The target is a SnoaL-like domain-containing protein from Erythrobacteraceae. Its binding site lies mainly on a set of β-strands, where hydrophobic side chains sit among polar and charged ones.

Target sequence: MSQDIRTLTHAYITAFHNRDIEGVAALMHEDFVLTDPENEALGPRETVLRFISGLFERAGTTLTFLPRTVLVDGARSVIEFGLTIDQDYLEGIDLIEWQDGRMISMRAHLTQRNQQIRERDH

Starting sequence of the 65-residue minibinder: LERFYKAIKSLLESGLSKEVIIIVLRIFIRKLIQKVEKGIIKKDDSYYKMKEKIEKLIEEYKKKN

Co-folded model of the target and the binder:
């Protein structure tokens, strides 16, 4: 495999940002497990893909997933991100473990939820 | 601040190298300071406890060789 973890991590970021569910799926190991504030070990890949598809669908007209910092450490990477879903803005980190060119686990943590309170109340 | 405690725990358990852990801990300090600057949180006891915790962790990881 000539691609490195940094390239793979940026491919994930791009696919997510563009709501490219097939691109996201191509980067997931079949045994992929997602842990986030709402889910302890959500998986396997198909289950997580349904979760992400629902998120893409609920985002309406605005979805952005933009990196502020990308770090690589062997078969692991870290994304410091800003995420806009509809009118909500979130910041967080993703801790990713890669295997065979595909993500096998991700631990996602929000470090900030909504920096503009008035945008929650229409 | 609960989200920071959970994120720190996950980071320390992640298997990342000490160099990467230090970098992420510094990101956490920057975000904590930004929250004060934006008025999202105050410089109260909870802020100082969190900042001190992160700073101590950074120093501990710097000493690991």
């Amino acid at each position: 495999m000539s691609q490195d973890i940094r390239t793979l991590t940026h491919a994930y970021i791009t696919a997510f940002h563009n709501r490219d569910i097939e691109g996201v799926a191509a980067l997931m190991h079949e045994d992929f497990v997602l842990t986030d504030p709402e889910n302890e070990a959500l998986g396997p890949r198909e289950t997580v893909l349904r979760f992400i598809s629902g998120l893409f669908e609920r985002a309406g007209t605005t979805l952005t997933f933009l990196p502020r910092t990308v770090l690589v450490d062997g078969a692991r990477s870290v994304i410091e991100f800003g995420l806009t879903i509809d009118q909500d803005y979130l910041e967080g980190i993703d801790l990713i473990e890669w295997q065979d060119g595909r993500m096998i686990s991700m631990r996602a943590h929000l470090t900030q939820r909504n920096q503009q309170i008035r945008e929650r109340d229409h | 601040l609960e989200r920071f405690y959970k994120a720190i725990k996950s980071l320390l358990e992640s298997g990342l190298s000490k160099e990467v852990i230090i970098i992420v801990l510094r990101i956490f300090i920057r975000k904590l300071i930004q929250k004060v600057e934006k008025g999202i949180i105050k410089k109260d006891d909870s802020y100082y406890k969190m900042k001190e915790k992160i700073e101590k962790l950074i120093e501990e990881y710097k000493k690991k060789n």

All structures and binding effects described here are computed, not measured.

Binder helix 1 lies against target residues His109 to Thr111, the following loop meets Asp73 and Arg76, and helix 2 crosses Leu71, Glu80 and Ile93. Residues numbered above 65 belong to the target, and lower numbers to the binder unless stated otherwise. Each design is compared with the parent sequence, the best so far, and its mutations carry forward only if it improves on that parent.

## Design 1: R3M/A7G

In helix 1, Arg3 rests on Leu110 and Ala7 on His109. Predicted affinity is essentially unchanged by R3M/A7G. Methionine keeps Leu110 and adds Arg113, while glycine nearly loses His109, so a gain may offset a loss.

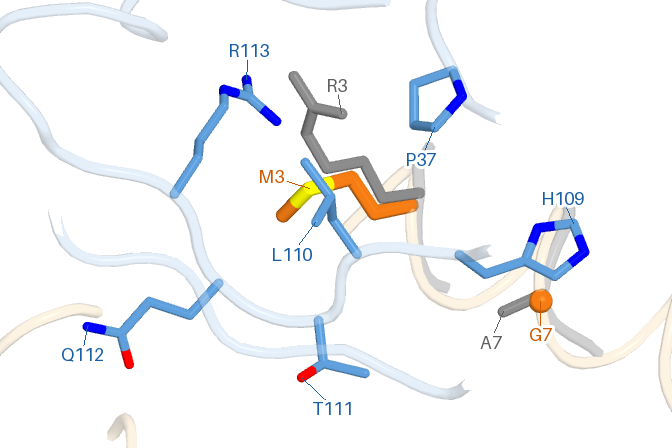
R3M/A7G near target His109, Leu110 and Arg113, with old side chains gray, new ones orange and target residues blue. Only one of the repeated predictions is pictured each time, with dashes for its possible hydrogen bonds; the text follows the consensus of the predictions, so the two can differ.

## Design 2: S10W/R30K

Ser10 in helix 1 hydrogen-bonds to His109, and Arg30 in helix 2 grazes Glu80. The double mutant is expected to be a weaker binder. Tryptophan reaches Ile93, Leu95 and Arg107, perhaps too little return for losing the His109 bond. Lys30 makes no lasting contact, and Ser17 loses a bond to Asp73.

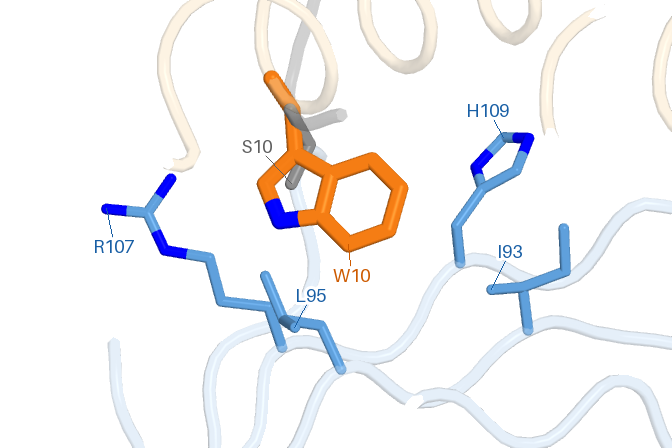
S10W among target Ile93, Leu95, Arg107 and His109.

## Design 3: R3Q/I27H

Arg3 lies against Leu110, and Ile27 in helix 2 against Thr69 and Glu80. With R3Q/I27H, the modelled interface deteriorates sharply. Gln3 only skims the target, while His27 keeps both neighbors. A polar ring may fit poorly where isoleucine sat, though the contacts alone do not explain so large a loss.

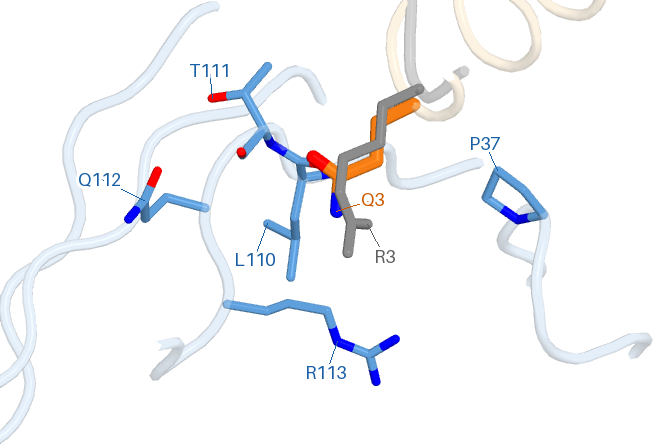
R3Q beside target Leu110, Thr111 and Gln112.

## Design 4: G15Q/I23Y

The backbone of loop residue Gly15 bonds to Arg76, and Ile23 in helix 2 covers Leu71. These mutations are expected to reduce affinity. Both new side chains keep those partners, but Ser14 loses its backbone bond to Arg76. The loop may need glycine's flexibility, or tyrosine may be too bulky.

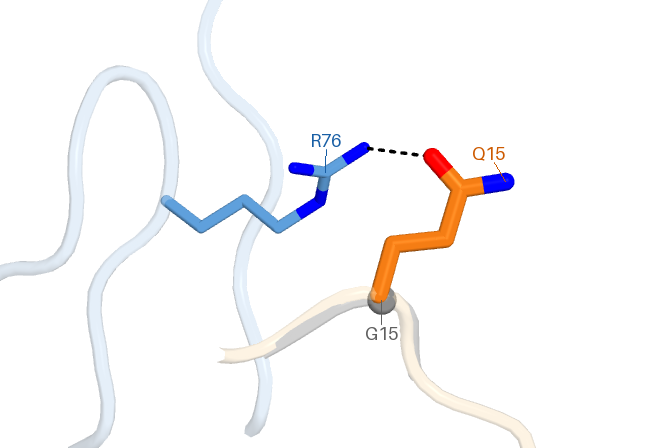
G15Q next to target Arg76.

## Design 5: S14E/F28A

Ser14 ends helix 1 with a backbone bond to Arg76, while Phe28 in helix 2 contacts Ile93. S14E/F28A is inferior by the score. Glu14 adds a salt bridge to Arg107, but Ala28 cannot reach Ile93 and Ser10 leaves His109, losses that probably outweigh the new charge pair.

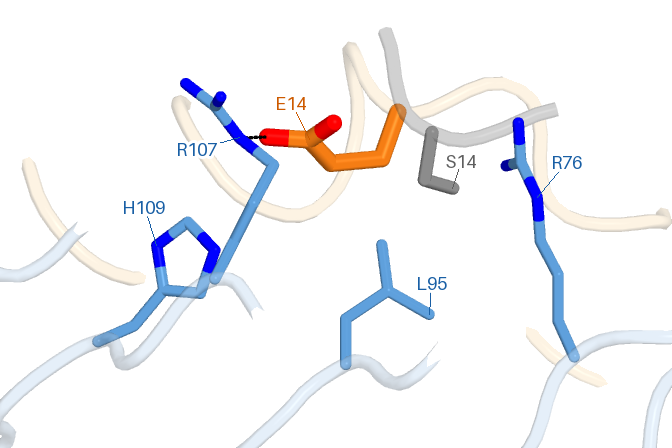
S14E with target Arg76, Leu95 and Arg107.

## Design 6: L16F/K31H

Loop residue Leu16 sits against Asp73, Arg76 and Val78. Lys31 in helix 2 touches Thr111 and forms salt bridges with Glu80 and Glu91, but lies near the positive Arg68. Predicted affinity is higher with L16F/K31H, which becomes the parent sequence.

Phe16 extends the packing to Ser77 and Leu95, while Leu11 gains Leu95 and Val24 gains Val78. His31 trades the salt bridges for hydrogen bonds to Glu80 and Thr111. Fuller packing and reduced repulsion may both contribute.

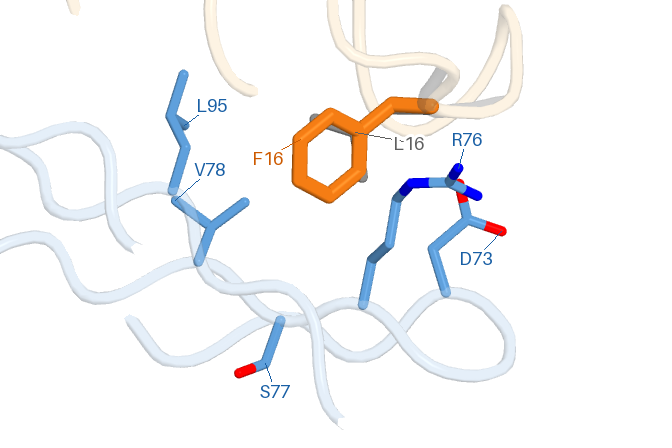
L16F against target Asp73, Arg76, Ser77, Val78 and Leu95.

## Design 7: R3Q/I40M

Arg3 now sits near the like-charged Arg113, and loop residue Ile40 brushes Gln112 and Gln115. The modelled interface improves with R3Q/I40M, and both mutations are kept. Neutral Gln3 plausibly relieves repulsion, while Met40 settles against Gln112 and Asn114. This makes I27H the likelier cause of the loss in design 3.

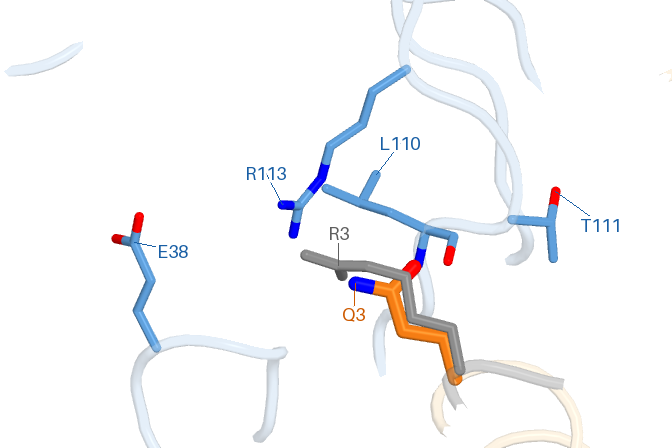
R3Q near target Leu110, Thr111 and Arg113.

## Design 8: V20T/K35L

In helix 2, Val20 touches Asp73 and Lys35 bonds to the Thr111 backbone. V20T/K35L leaves predicted affinity about level. Thr20 gains a hydrogen bond to Asp73, while Leu35 exchanges lysine's bond for contact with Gln112, so the effects may cancel.

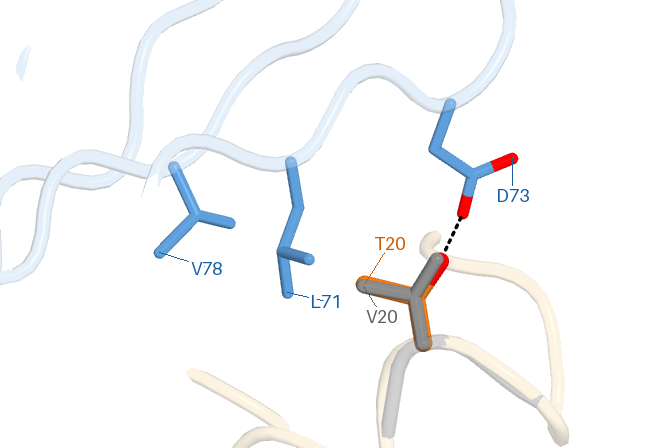
V20T beside target Leu71, Asp73 and Val78.

## Design 9: A7I/S14A

Ala7 contacts His109, and the Ser14 backbone bonds to Arg76. The mutant is expected to be a weaker binder. Ala14 preserves that bond and Ile7 adds Leu95, but Phe4 loses Thr111 and Ser10 loses His109. The branched isoleucine may displace helix 1.

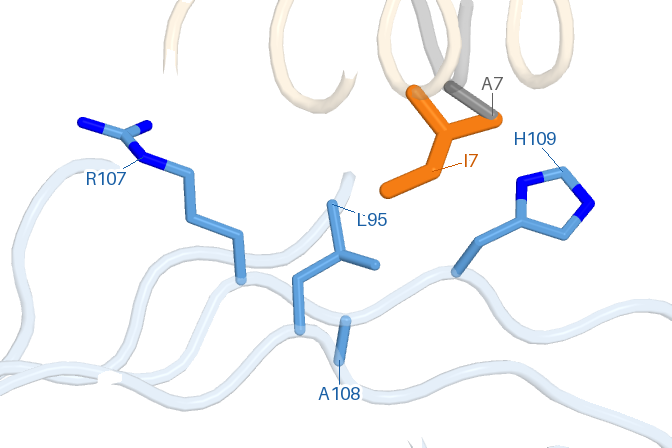
A7I near target Leu95 and His109.

## Design 10: V24R/Q34L

Along helix 2, Val24 meets Val78, and Gln34 lightly touches Arg68 and Glu91. V24R/Q34L is far inferior by the score. No reliable bound arrangement emerges, so the new contacts are unknown. Forcing a long, charged arginine onto a hydrophobic patch is a plausible cause.

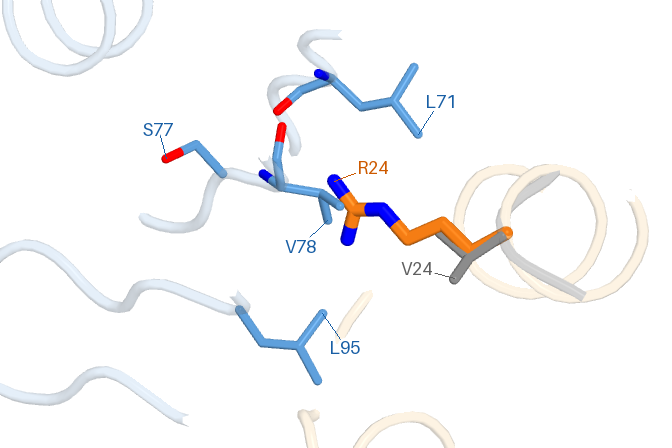
V24R overlaid on the parent's pose, near target Leu71, Val78 and Leu95.

## Design 11: K6R/A7M

Lys6 in helix 1 grazes His109, on which Ala7 rests. K6R/A7M is expected to have little effect on affinity. Arg6 stays peripheral, and Met7 keeps His109 while gaining Thr111 as Phe4 loses it. Ser10 retains its bond, suggesting that flexible methionine fits more easily than isoleucine.

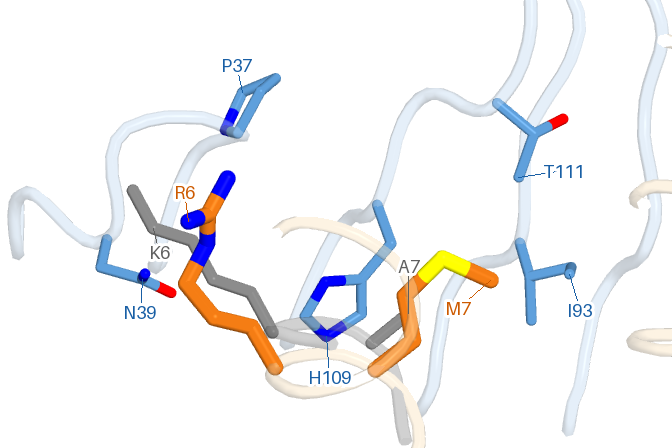
K6R/A7M beside target Pro37, His109 and Thr111.

## Design 12: S10N/R30Y

Ser10 bonds to His109, and Arg30, though near Arg68, now forms a salt bridge with Glu80. Predicted affinity is lower after S10N/R30Y. Asn10 touches Arg107 and His109 without the hydrogen bond, and Tyr30 merely brushes Arg68. Either lost polar interaction could be responsible.

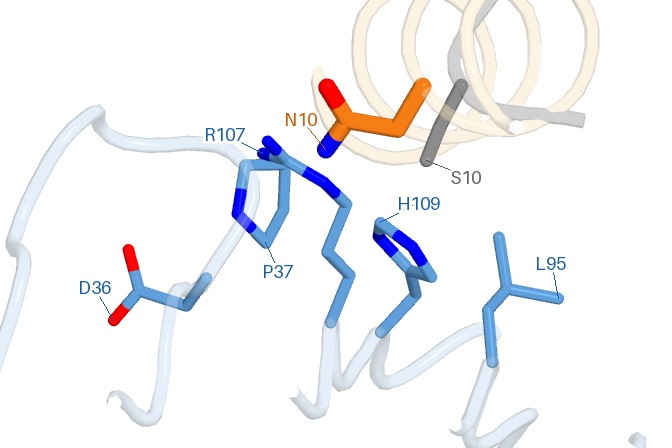
S10N near target Arg107 and His109.

## Design 13: E2N/M40K

Glu2 in helix 1 has no stable target contact, while Met40 lies against Gln112 and Asn114. E2N/M40K is expected to enhance affinity and becomes the parent sequence. The contacts do not explain this, since Asn2 remains free and Lys40 scarcely reaches Asn114. A more positive binder may suit this acidic target.

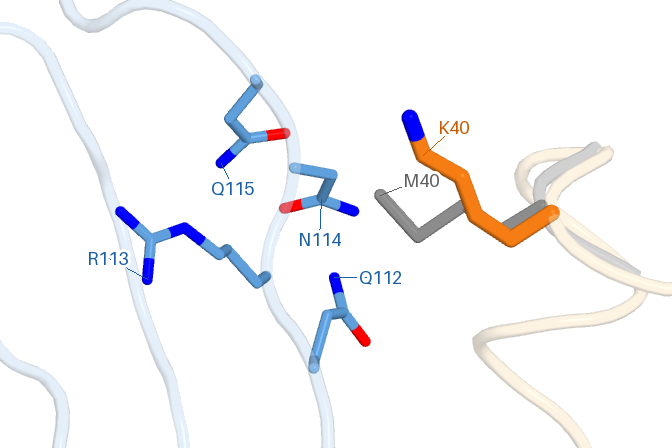
M40K beside target Gln112 and Asn114.

## Design 14: H31N/K38I

His31 bonds to Glu80 and Thr111, and Lys38, further along helix 2, skims Gln112 and Asn114. The modelled interface deteriorates greatly with H31N/K38I. Ile38 remains marginal, while Asn31 loses both hydrogen bonds, probably because it is too short.

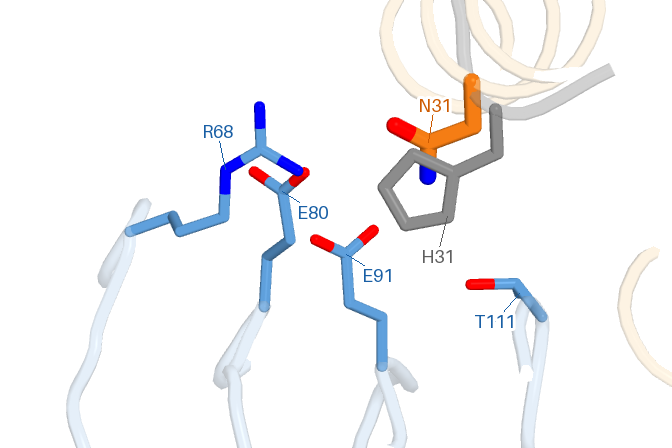
H31N among target Arg68, Glu80, Glu91 and Thr111.

## Design 15: H31R/K38A

H31R/K38A again replaces the histidine bridging Glu80 and Thr111, along with peripheral Lys38. Predicted affinity is much lower. Arg31 lies against Glu91 instead, and Ala38 has no steady partner. Histidine's geometry seems more valuable than positive charge, although both this design and the previous one also remove Lys38.

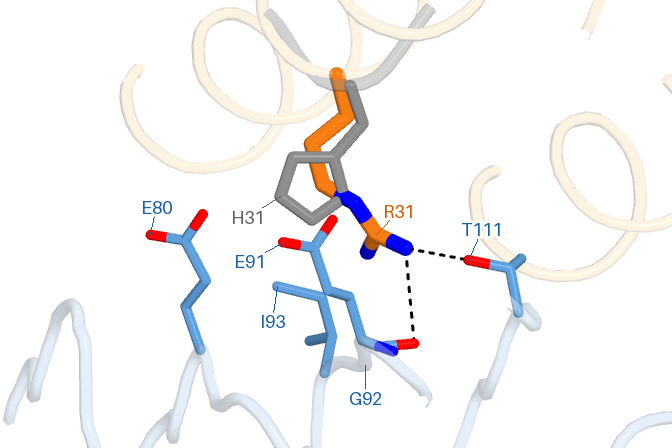
H31R near target Glu80, Glu91 and Thr111.

## Design 16: F16I/F28H

Phe16 covers the patch around Val78 and Leu95, and Phe28 contacts Ile93. F16I/F28H is expected to be a far weaker binder. Its placement is too uncertain to assign contacts, but shrinking one side chain and making the other polar probably erodes hydrophobic packing.

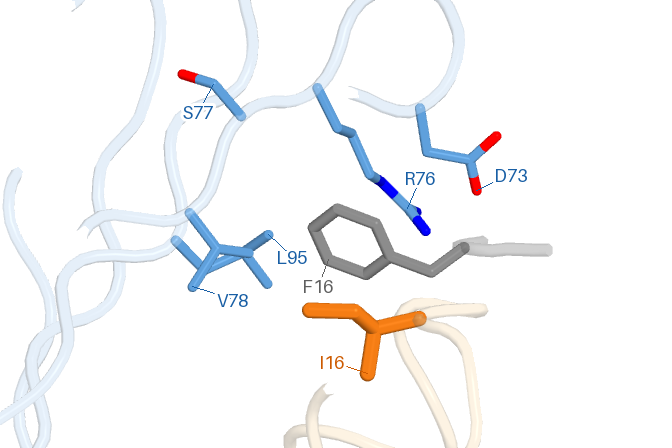
F16I with target Asp73, Arg76, Val78 and Leu95.

## Design 17: A7M/S10K

Ala7 and Ser10 both engage His109. Mutating them together is expected to reduce affinity. Met7 adds Thr111, while Lys10 leaves His109 to touch Arg107 and form a salt bridge with target Glu40. Because design 11 tolerates A7M, the lost hydrogen bond is the likelier cause.

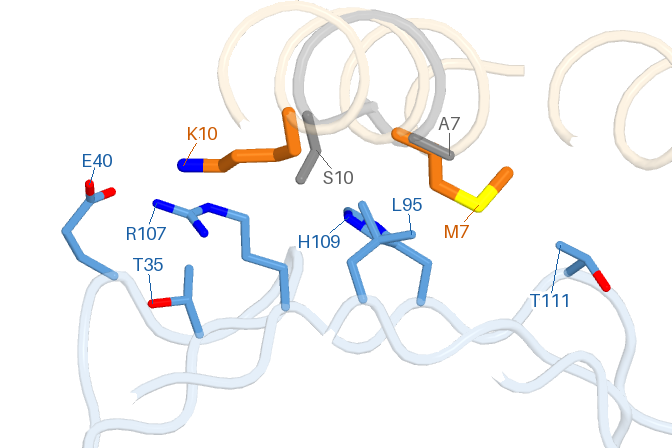
A7M/S10K among target Glu40, Arg107, His109 and Thr111.

## Design 18: S10D/K35L

Ser10 bonds to His109, and Lys35 to the Thr111 backbone. S10D/K35L is comparable to the parent by the score. Unlike the other replacements for Ser10, aspartate keeps the His109 bond, which may explain its tolerance. Its added salt bridge to Arg107 may offset the bond lost as Leu35 moves to Gln112.

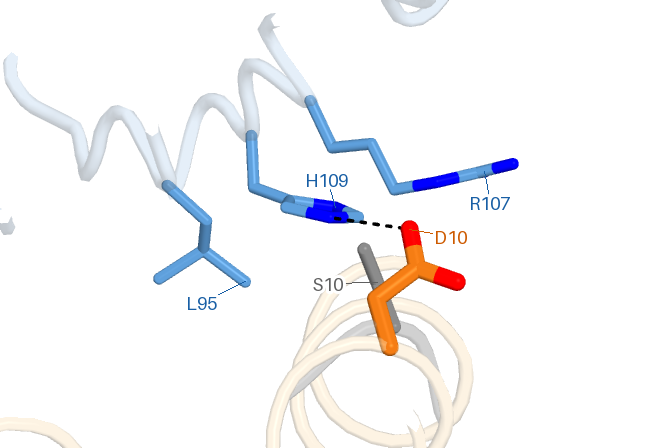
S10D beside target Leu95, Arg107 and His109.

## Design 19: S14W/V20A

Ser14 bonds through its backbone to Arg76, and Val20 rests on Asp73. With S14W/V20A, the modelled interface deteriorates. Both contacts persist, and Trp14 spreads over Leu95, Arg107 and their neighbors, but Leu11 loses Leu95 and Phe16 loses Ser77. The large ring may crowd existing packing, or Ala20 may be too small.

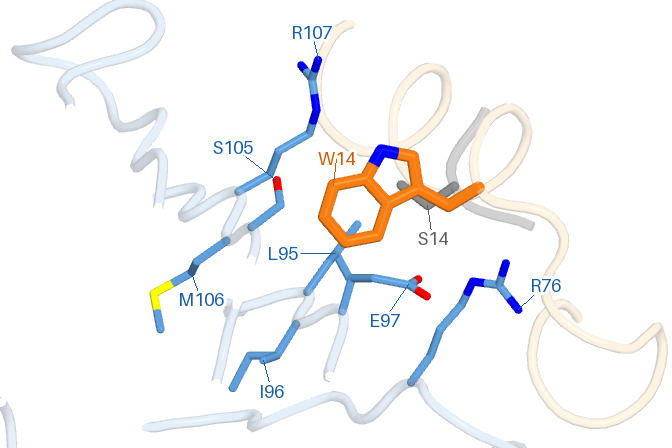
S14W against target Arg76, Leu95, Glu97 and Arg107.

## What the target wants from a binder

The best sequence is design 13, which carries E2N/R3Q/L16F/K31H/I40K relative to the start. It is expected to be a much stronger binder, and its interface is modelled with confidence.

Final sequence: LNQFYKAIKSLLESGFSKEVIIIVLRIFIRHLIQKVEKGKIKKDDSYYKMKEKIEKLIEEYKKKN

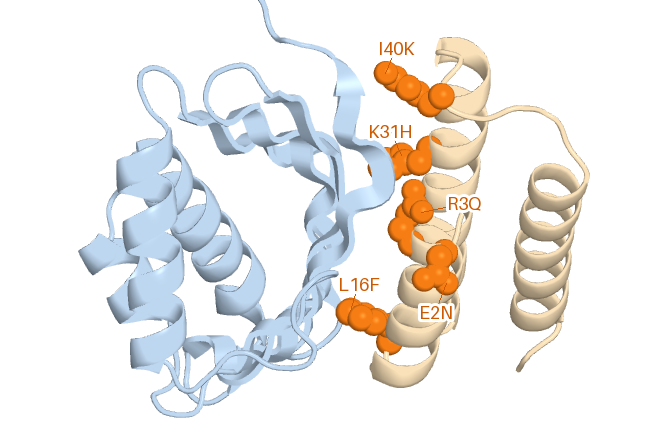
The final complex, with the target pale blue, the binder pale orange and side chains that differ from the start as orange spheres.

The predictions favor a hydrophobic center: an aromatic ring at binder position 16 over target Val78 and Leu95, supported by Leu11, Ile23, Val24, Ile27 and Phe28. Around it they favor well-placed polar groups, with His31 bridging Glu80 and Thr111, serine or aspartate at position 10 bonding to His109, and Arg30 pairing with Glu80. Ser17 and the Ser14 backbone anchor the loop region to Asp73 and Arg76, and a neutral residue appears to suit position 3.

Because the mutations come in pairs, individual preferences remain inferences. The predictions argue against charged or polar residues in the hydrophobic center, branching at position 7, large side chains at positions 10, 14 and 15, and replacing His31. In these models, extra contacts seldom compensate for disturbing an established hydrogen bond.